Biochemist: The target is a dinitrogenase iron-molybdenum cofactor biosynthesis domain-containing protein from Anaerolineaceae, possibly just one domain of it, and the binder is a 63-residue minibinder.

Target: MKIAFPTQDGEKIYAHLGQARFFKVIEVQDGAVVNTEMREKEVHQHHDDEQEHPPHAHGGHHAHAMFDLLKDCQVLISGGMGTPAFERAREQGLEVILTGERSIEKALQAYLKGVLESDLRRVHAH

Starting binder: SSPEARRRRRVLARARRRLERALRRGELTPEQAEASYRRQARQLEIDPEEARAFLRILRRVLQ

Modelled complex:
């Protein structure tokens, strides 16, 4: 199974999903880590969406396909996310676990032991 | 049933289909898939025992 973590440094879970530069993807087989990788994602900020960018690379439409990077993952473990991102992840059938744990390694071990709790209050409205 | 209840059931159905694909590819055990499905059903306020019958049937078909 593959488990994804939004991160800037590969060690800590970054709390702002859309601002994370990477997903760290950890593959687990038979309770053991068999692979890790960093998948670079596009970061979007609202002032980066001003008309100064060339907006018509796709006919003036830009699709944010952040979760397409995770189509082979079963779980996303994050510190938080906005309501639209949370709804989109669920609509694609991705399990989302929201935790206050900041260490990727500790969150992974807690998940594998079945003791990592999800806190839905970490979904924020905008 | 309410529109919200129908939406929650659709979301759980998407989760089920994703778990089924992972099971067919050997990426999960049936126990891991059931655990994930039950957690998601709980978060959606759907009775996990109602959903458990599906995963039990799927495990039989895949064996």
């Amino acid at each position: 199974m593959k488990i994804a973590f939004p991160t800037q440094d590969g060690e800590k879970i970054y709390a702002h999903l859309g601002q994370a530069r990477f997903f760290k993807v950890i593959e687990v087989q038979d309770g053991a880590v068999v692979n890790t990788e960093m998948r670079e994602k596009e970061v979007h900020q609202h002032h980066d969406d001003e008309q100064e960018h060339p907006p018509h690379a796709h006919g003036g439409h830009h699709a944010h396909a952040m979760f397409d990077l995770l189509k082979d993952c079963q779980v996303l473990i994050s510190g938080g996310m906005g309501t639209p991102a949370f709804e989109r992840a669920r609509e694609q059938g991705l399990e989302v676990i929201l935790t206050g744990e900041r260490s990727i390694e500790k969150a992974l071990q807690a998940y594998l032991k079945g003791v990592l709790e999800s806190d839905l209050r970490r979904v924020h409205a905008h | 049933s309410s529109p919200e209840a129908r939406r929650r059931r659709r979301v759980l159905a998407r989760a089920r289909r994703r778990l089924e694909r992972a099971l067919r590819r050997g990426e999960l055990t049936p126990e891991q898939a059931e655990a994930s499905y039950r957690r998601q059903a709980r978060q959606l306020e759907i009775d996990p025992e109602e959903a458990r019958a599906f995963l039990r049937i799927l495990r039989r078909v895949l064996q």

Where is the site?

Structural biologist: It spans the target's helical residues E87, R90 and E91, the strand around E95, the stretch from L70 to Q74, and M1, Y111, S118 and L120. The binder meets it with two helices and their connecting loop. All structures and outcomes here are computed, so real binding may differ.

Biochemist: Taking the best design so far as each mutant's parent, what does E27Q do in the binder's loop?

Structural biologist: It is predicted to boost binding greatly. E27 makes a backbone-to-backbone hydrogen bond with target M1 and another hydrogen bond to Q74, while Q27 keeps only the first. Losing a bond hardly explains the gain, but shedding a negative charge near the target's D72 may help. This mutant becomes the parent.

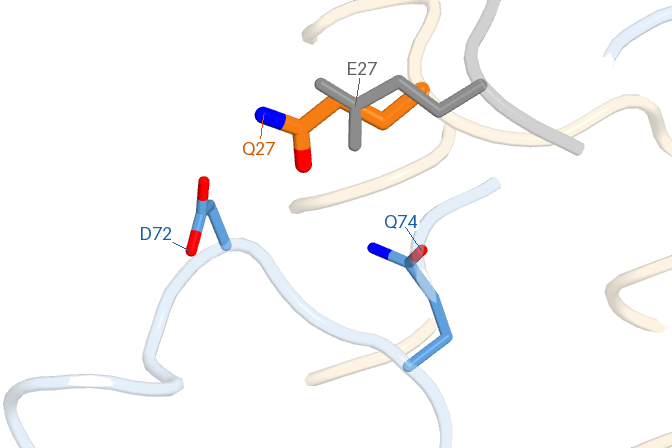
E27Q beside target D72 and Q74, with the old side chain gray, the new one orange and target residues blue. Each close-up shows one of several predicted models, with close polar atoms joined by dashes; some don't hold up in repeat predictions, and the text doesn't count them.

Biochemist: What about A15L, in the first helix?

Structural biologist: That mutant is expected to be a much weaker binder. A15 only grazes target G93, and with leucine the binder cannot be placed reliably. I infer that the helix lies too close to the target here for a larger side chain.

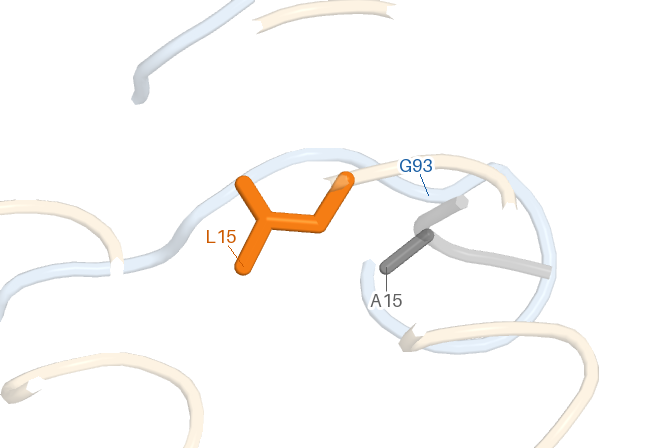
A15L next to target G93.

Biochemist: And L44M, in the second helix?

Structural biologist: It is a far poorer predicted binder. Leucine and methionine both rest against target R90, so the contacts don't explain the drop. Leucine's compact, branched shape may simply fit better.

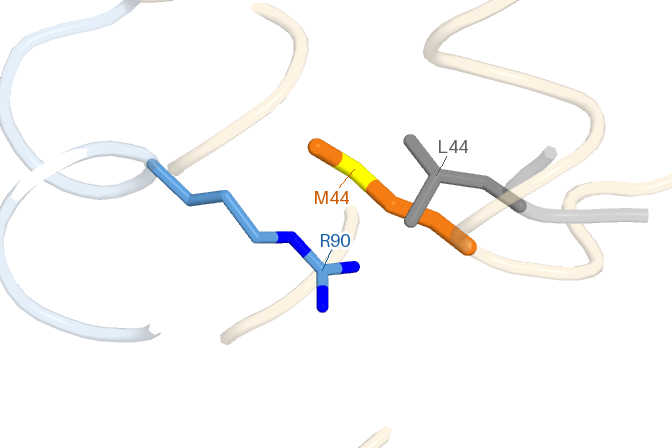
L44M next to target R90.

Biochemist: How does S36D fare in that same helix?

Structural biologist: It is predicted to impair binding severely. The serine hydroxyl hydrogen bonds to target E95, whereas the aspartate mutant has no dependable docking. Aspartate normally cannot donate that bond, and it would probably repel the glutamate.

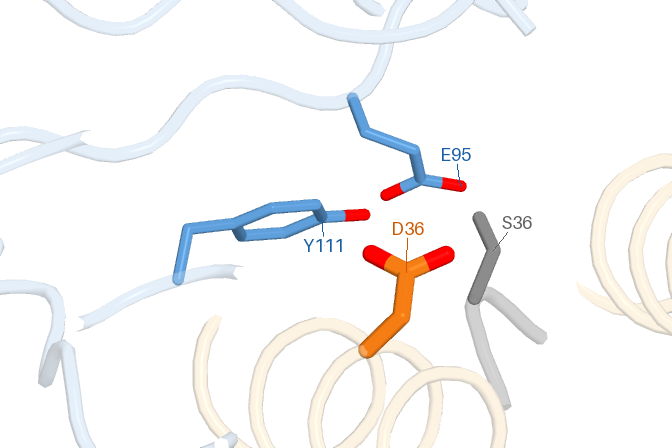
S36D with target E95 and Y111.

Biochemist: Back in the first helix, what happens with R18W?

Structural biologist: The mutant is predicted to bind far worse. R18 hydrogen bonds to the target's backbone at L70, C73 and Q92, and lies against K71, G93 and L94. With tryptophan, no convincing complex emerges. A rigid ring with one donor seems unable to replace a guanidinium group that reaches several carbonyls at once.

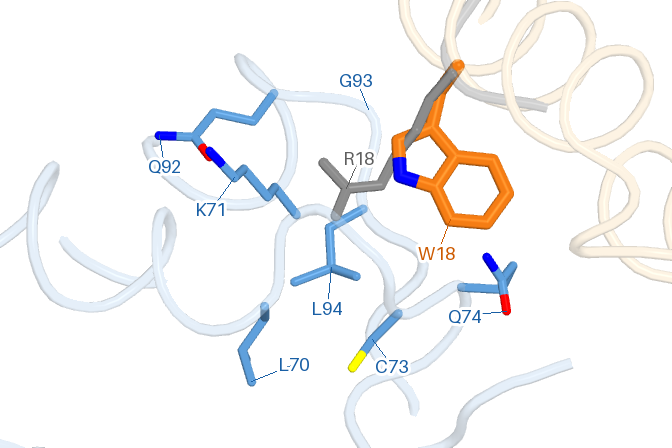
R18W laid onto the parent's pose, among target L70, K71, C73, Q74, Q92, G93 and L94.

Biochemist: And R18Q?

Structural biologist: This is also expected to be a much weaker binder, with an uncertain position on the target. Glutamine can donate hydrogen bonds, but it is shorter and neutral, so it probably cannot span the backbone groups that arginine links.

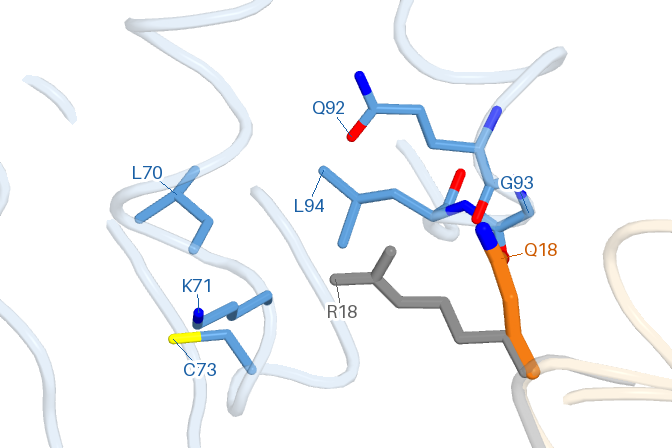
R18Q laid onto the parent's pose, among target L70, K71, C73, Q92, G93 and L94.

Biochemist: What does A22F do, one turn farther along?

Structural biologist: It is predicted to improve binding. Alanine touches only target Q74, while phenylalanine lies across D72, C73 and Q74. The binder's Q27 loses its backbone bond to target M1, but the broader packing apparently outweighs that. The parent now carries E27Q+A22F.

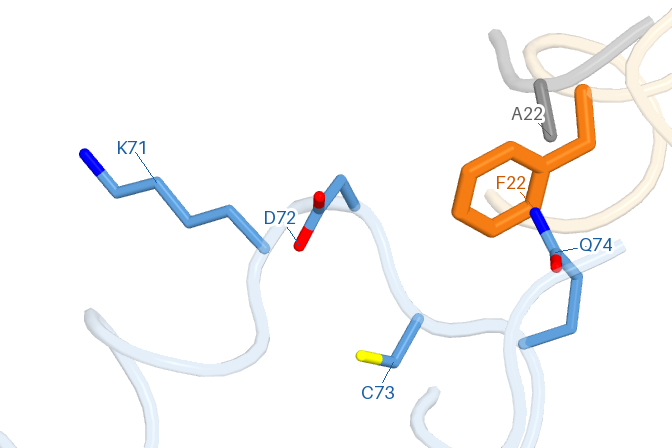
A22F with target K71, D72, C73 and Q74.

Biochemist: Then what about F22L?

Structural biologist: Leucine there is predicted to diminish binding sharply. It reaches only target Q74, as alanine does, giving up D72 and C73. That suggests the ring's broad, flat face matters more than hydrophobicity alone.

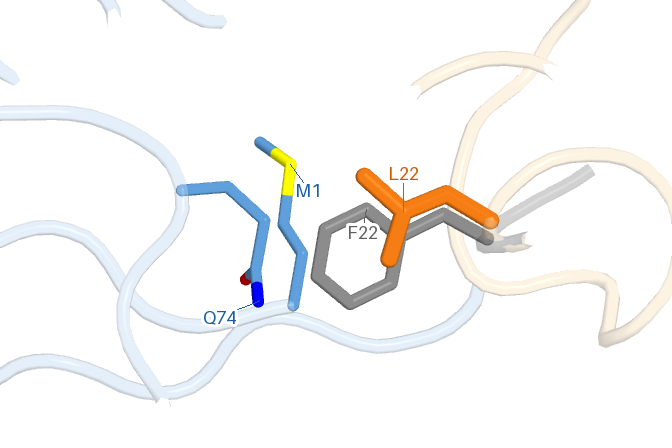
F22L with target M1 and Q74, the parent laid onto the mutant's pose.

Biochemist: How about R39E, in the second helix?

Structural biologist: It makes a far poorer predicted binder. R39 forms a salt bridge with target E95 and a hydrogen bond to Y111, and the mutant finds no trustworthy arrangement. Reversing the charge likely turns attraction to E95 into repulsion, echoing S36D.

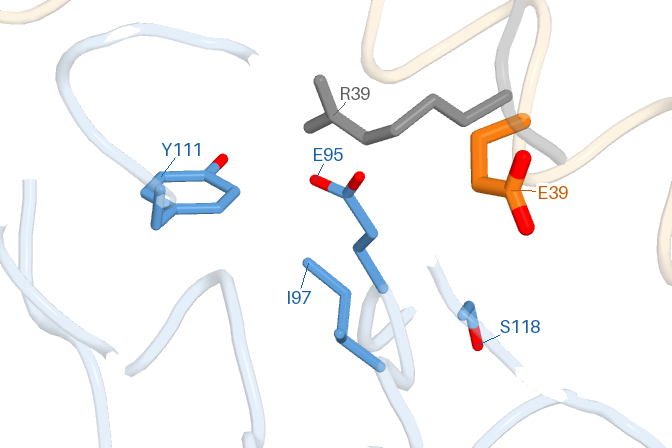
R39E with target E95, I97, Y111 and S118.

Biochemist: What is the outcome for R18K?

Structural biologist: It is predicted to bind much worse. In this parent, R18 bonds to the backbone of target L70, K71, C73 and Q92, and lysine leaves the docking unresolved. Positive charge alone seems insufficient, perhaps because a single amino group cannot match arginine's wide fan of donors.

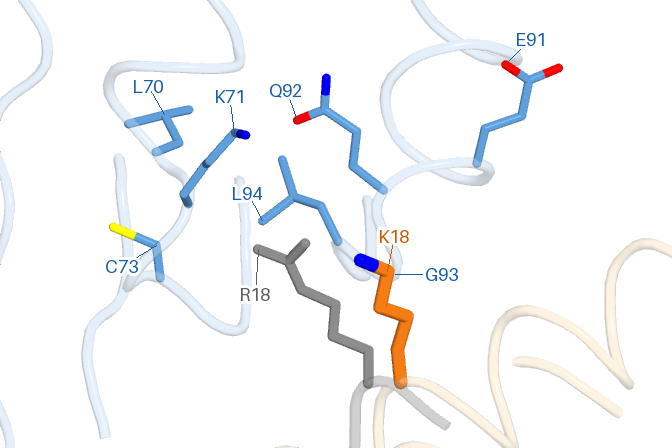
R18K among target L70, K71, C73, E91, Q92, G93 and L94.

Biochemist: And Q27E, which restores the loop's original residue?

Structural biologist: That is predicted to impair binding heavily. Q27 only brushes target M1 and Q74. E27 is modelled on a different patch, with a salt bridge to target K24, a hydrogen bond to T36, packing against T36 and E37, and a backbone bond to M38. Meanwhile, binder Q32 loses target M1, and binder Q43 loses S118 and L120. The binder appears to have shifted, so the extra contacts at one residue come at a cost elsewhere.

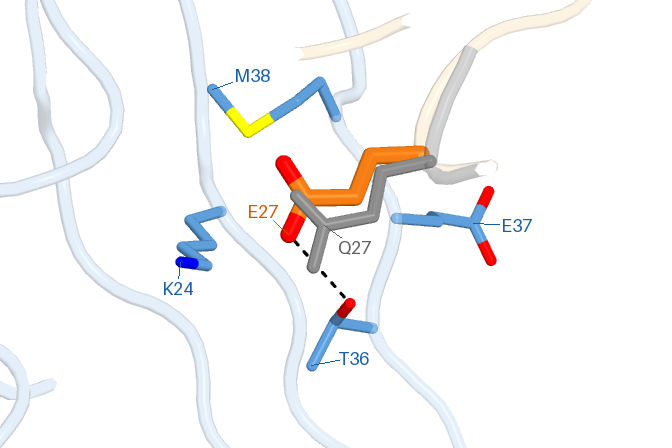
Q27E with target K24, T36, E37 and M38, the parent laid onto the mutant's pose.

Biochemist: What does R18E give?

Structural biologist: The mutant is expected to be a far weaker binder. Arginine's backbone bonds and its packing on target G93 and L94 give way to an ill-defined complex. A carboxylate offers carbonyl oxygens no donor, which fits the view from tryptophan, glutamine and lysine that this spot needs arginine's reach and geometry.

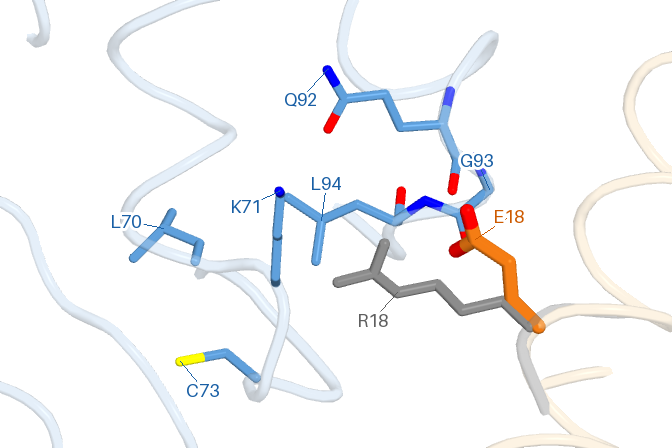
R18E laid onto the parent's pose, among target L70, K71, C73, Q92, G93 and L94.

Biochemist: How does L44F compare?

Structural biologist: It is predicted to diminish binding greatly. L44 makes only glancing contact with target R90 in this parent, and phenylalanine packs against it more fully, so the contacts don't account for the loss. As with methionine, I suspect leucine's shape suits the position better, perhaps within the binder's own fold.

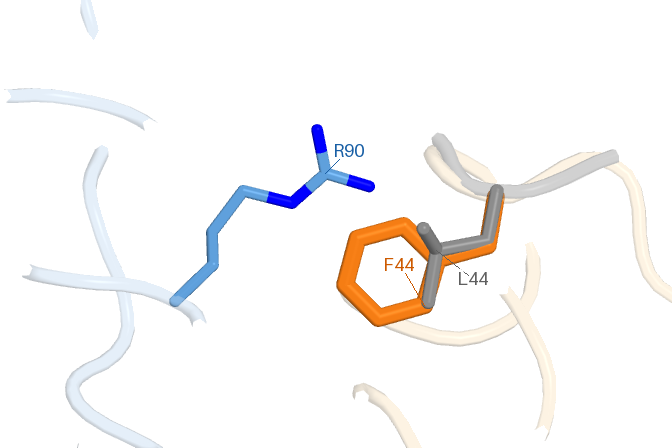
L44F next to target R90.

Biochemist: What about Q40R, a turn earlier in that helix?

Structural biologist: It is a much poorer predicted binder. Q40 sits against target E95, but with arginine the model cannot settle on a placement. Although the charge would complement E95, the longer side chain may be crowded, or repelled by the target's nearby R90.

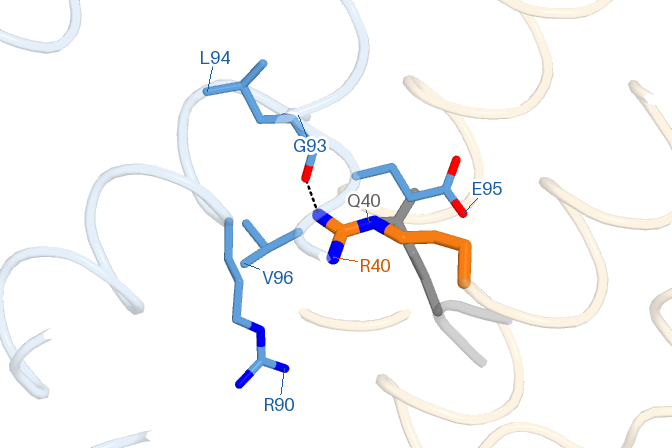
Q40R with target R90, G93, L94, E95 and V96.

Biochemist: And Q32S, near the start of the second helix?

Structural biologist: That edit is predicted to impair binding badly. Q32 leans on target M1, and the serine mutant's position is in doubt. Serine is probably too short to keep that contact, and it also favors helices less than glutamine does.

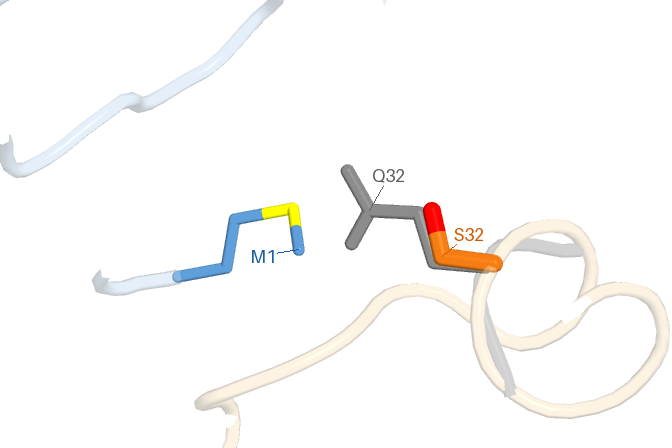
Q32S laid onto the parent's pose, next to target M1.

Biochemist: What happens with V11Y, in the first helix?

Structural biologist: The mutant is expected to be a stronger binder. Valine contacts target R90 alone, while tyrosine covers both R90 and E91. Those long side chains have aliphatic stems that an aromatic ring can lie on, which plausibly explains the gain. V11Y joins the parent.

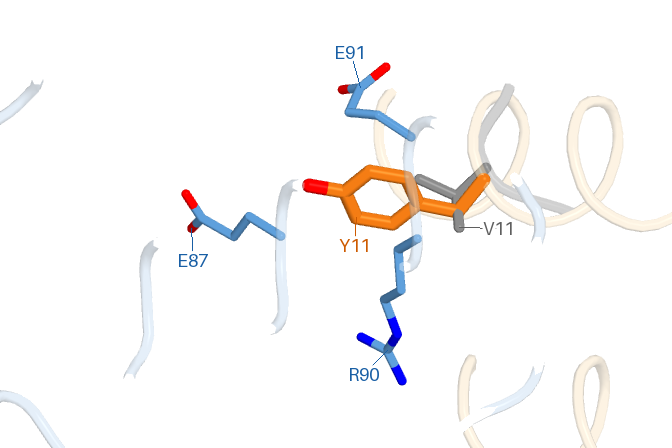
V11Y with target E87, R90 and E91.

Biochemist: And E20I, in the same helix?

Structural biologist: Predicted binding is about the same. Neither glutamate nor isoleucine makes a lasting contact with the target, so the position probably faces away from the site. The parent keeps E20.

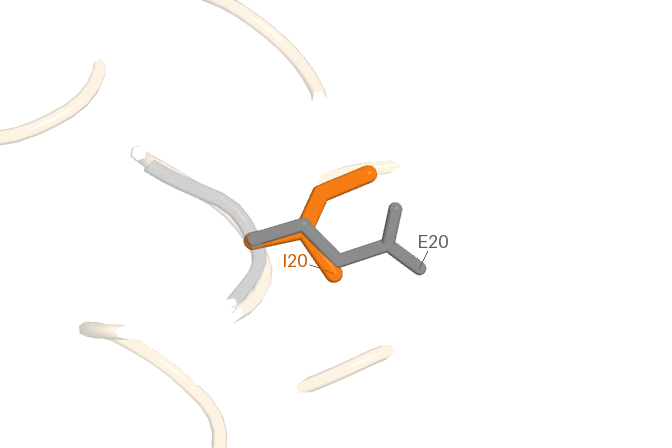
E20I, with no target residue close enough to be drawn.

Biochemist: Which design is best overall?

Structural biologist: The one with V11Y+A22F+E27Q. It is predicted to bind far better than the starting design, and its interface is modelled with confidence.

Final binder: SSPEARRRRRYLARARRRLERFLRRGQLTPEQAEASYRRQARQLEIDPEEARAFLRILRRVLQ

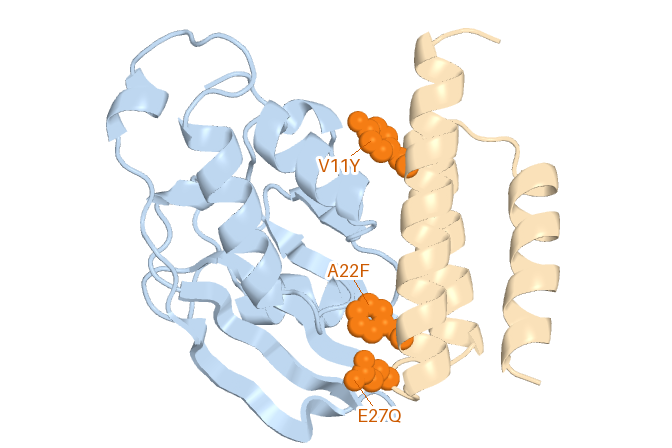
The final complex, with the target pale blue, the binder pale orange and the side chains that differ from the start as orange spheres.

Biochemist: So what does this target want from a binder?

Structural biologist: In the first helix, the predictions favor arginine at 18, bonding to the target's backbone at L70, C73 and Q92. They favor aromatic rings on either side of it, Y11 over target R90 and E91, and F22 over D72 to Q74, with a small alanine at 15. In the loop, they prefer neutral glutamine to glutamate at 27.

In the second helix, they favor S36 and R39 as hydrogen-bonding and charged partners for target E95, with Q40 packed beside it, Q32 against target M1 and L44 against target R90. Other binder residues contribute contacts but are untested: R7 pairs with E87, R14 lies on E91, L28 meets M1 and Q74, and Q43 reaches S118 and L120.

The predictions argue against replacing R18, even with lysine, and against acids at 27, 36 or 39. They also disfavor leucine at 15 or 22, serine at 32, arginine at 40, and methionine or phenylalanine at 44. Added bulk is favored where a ring can spread across more of the target's surface, as at 11 and 22.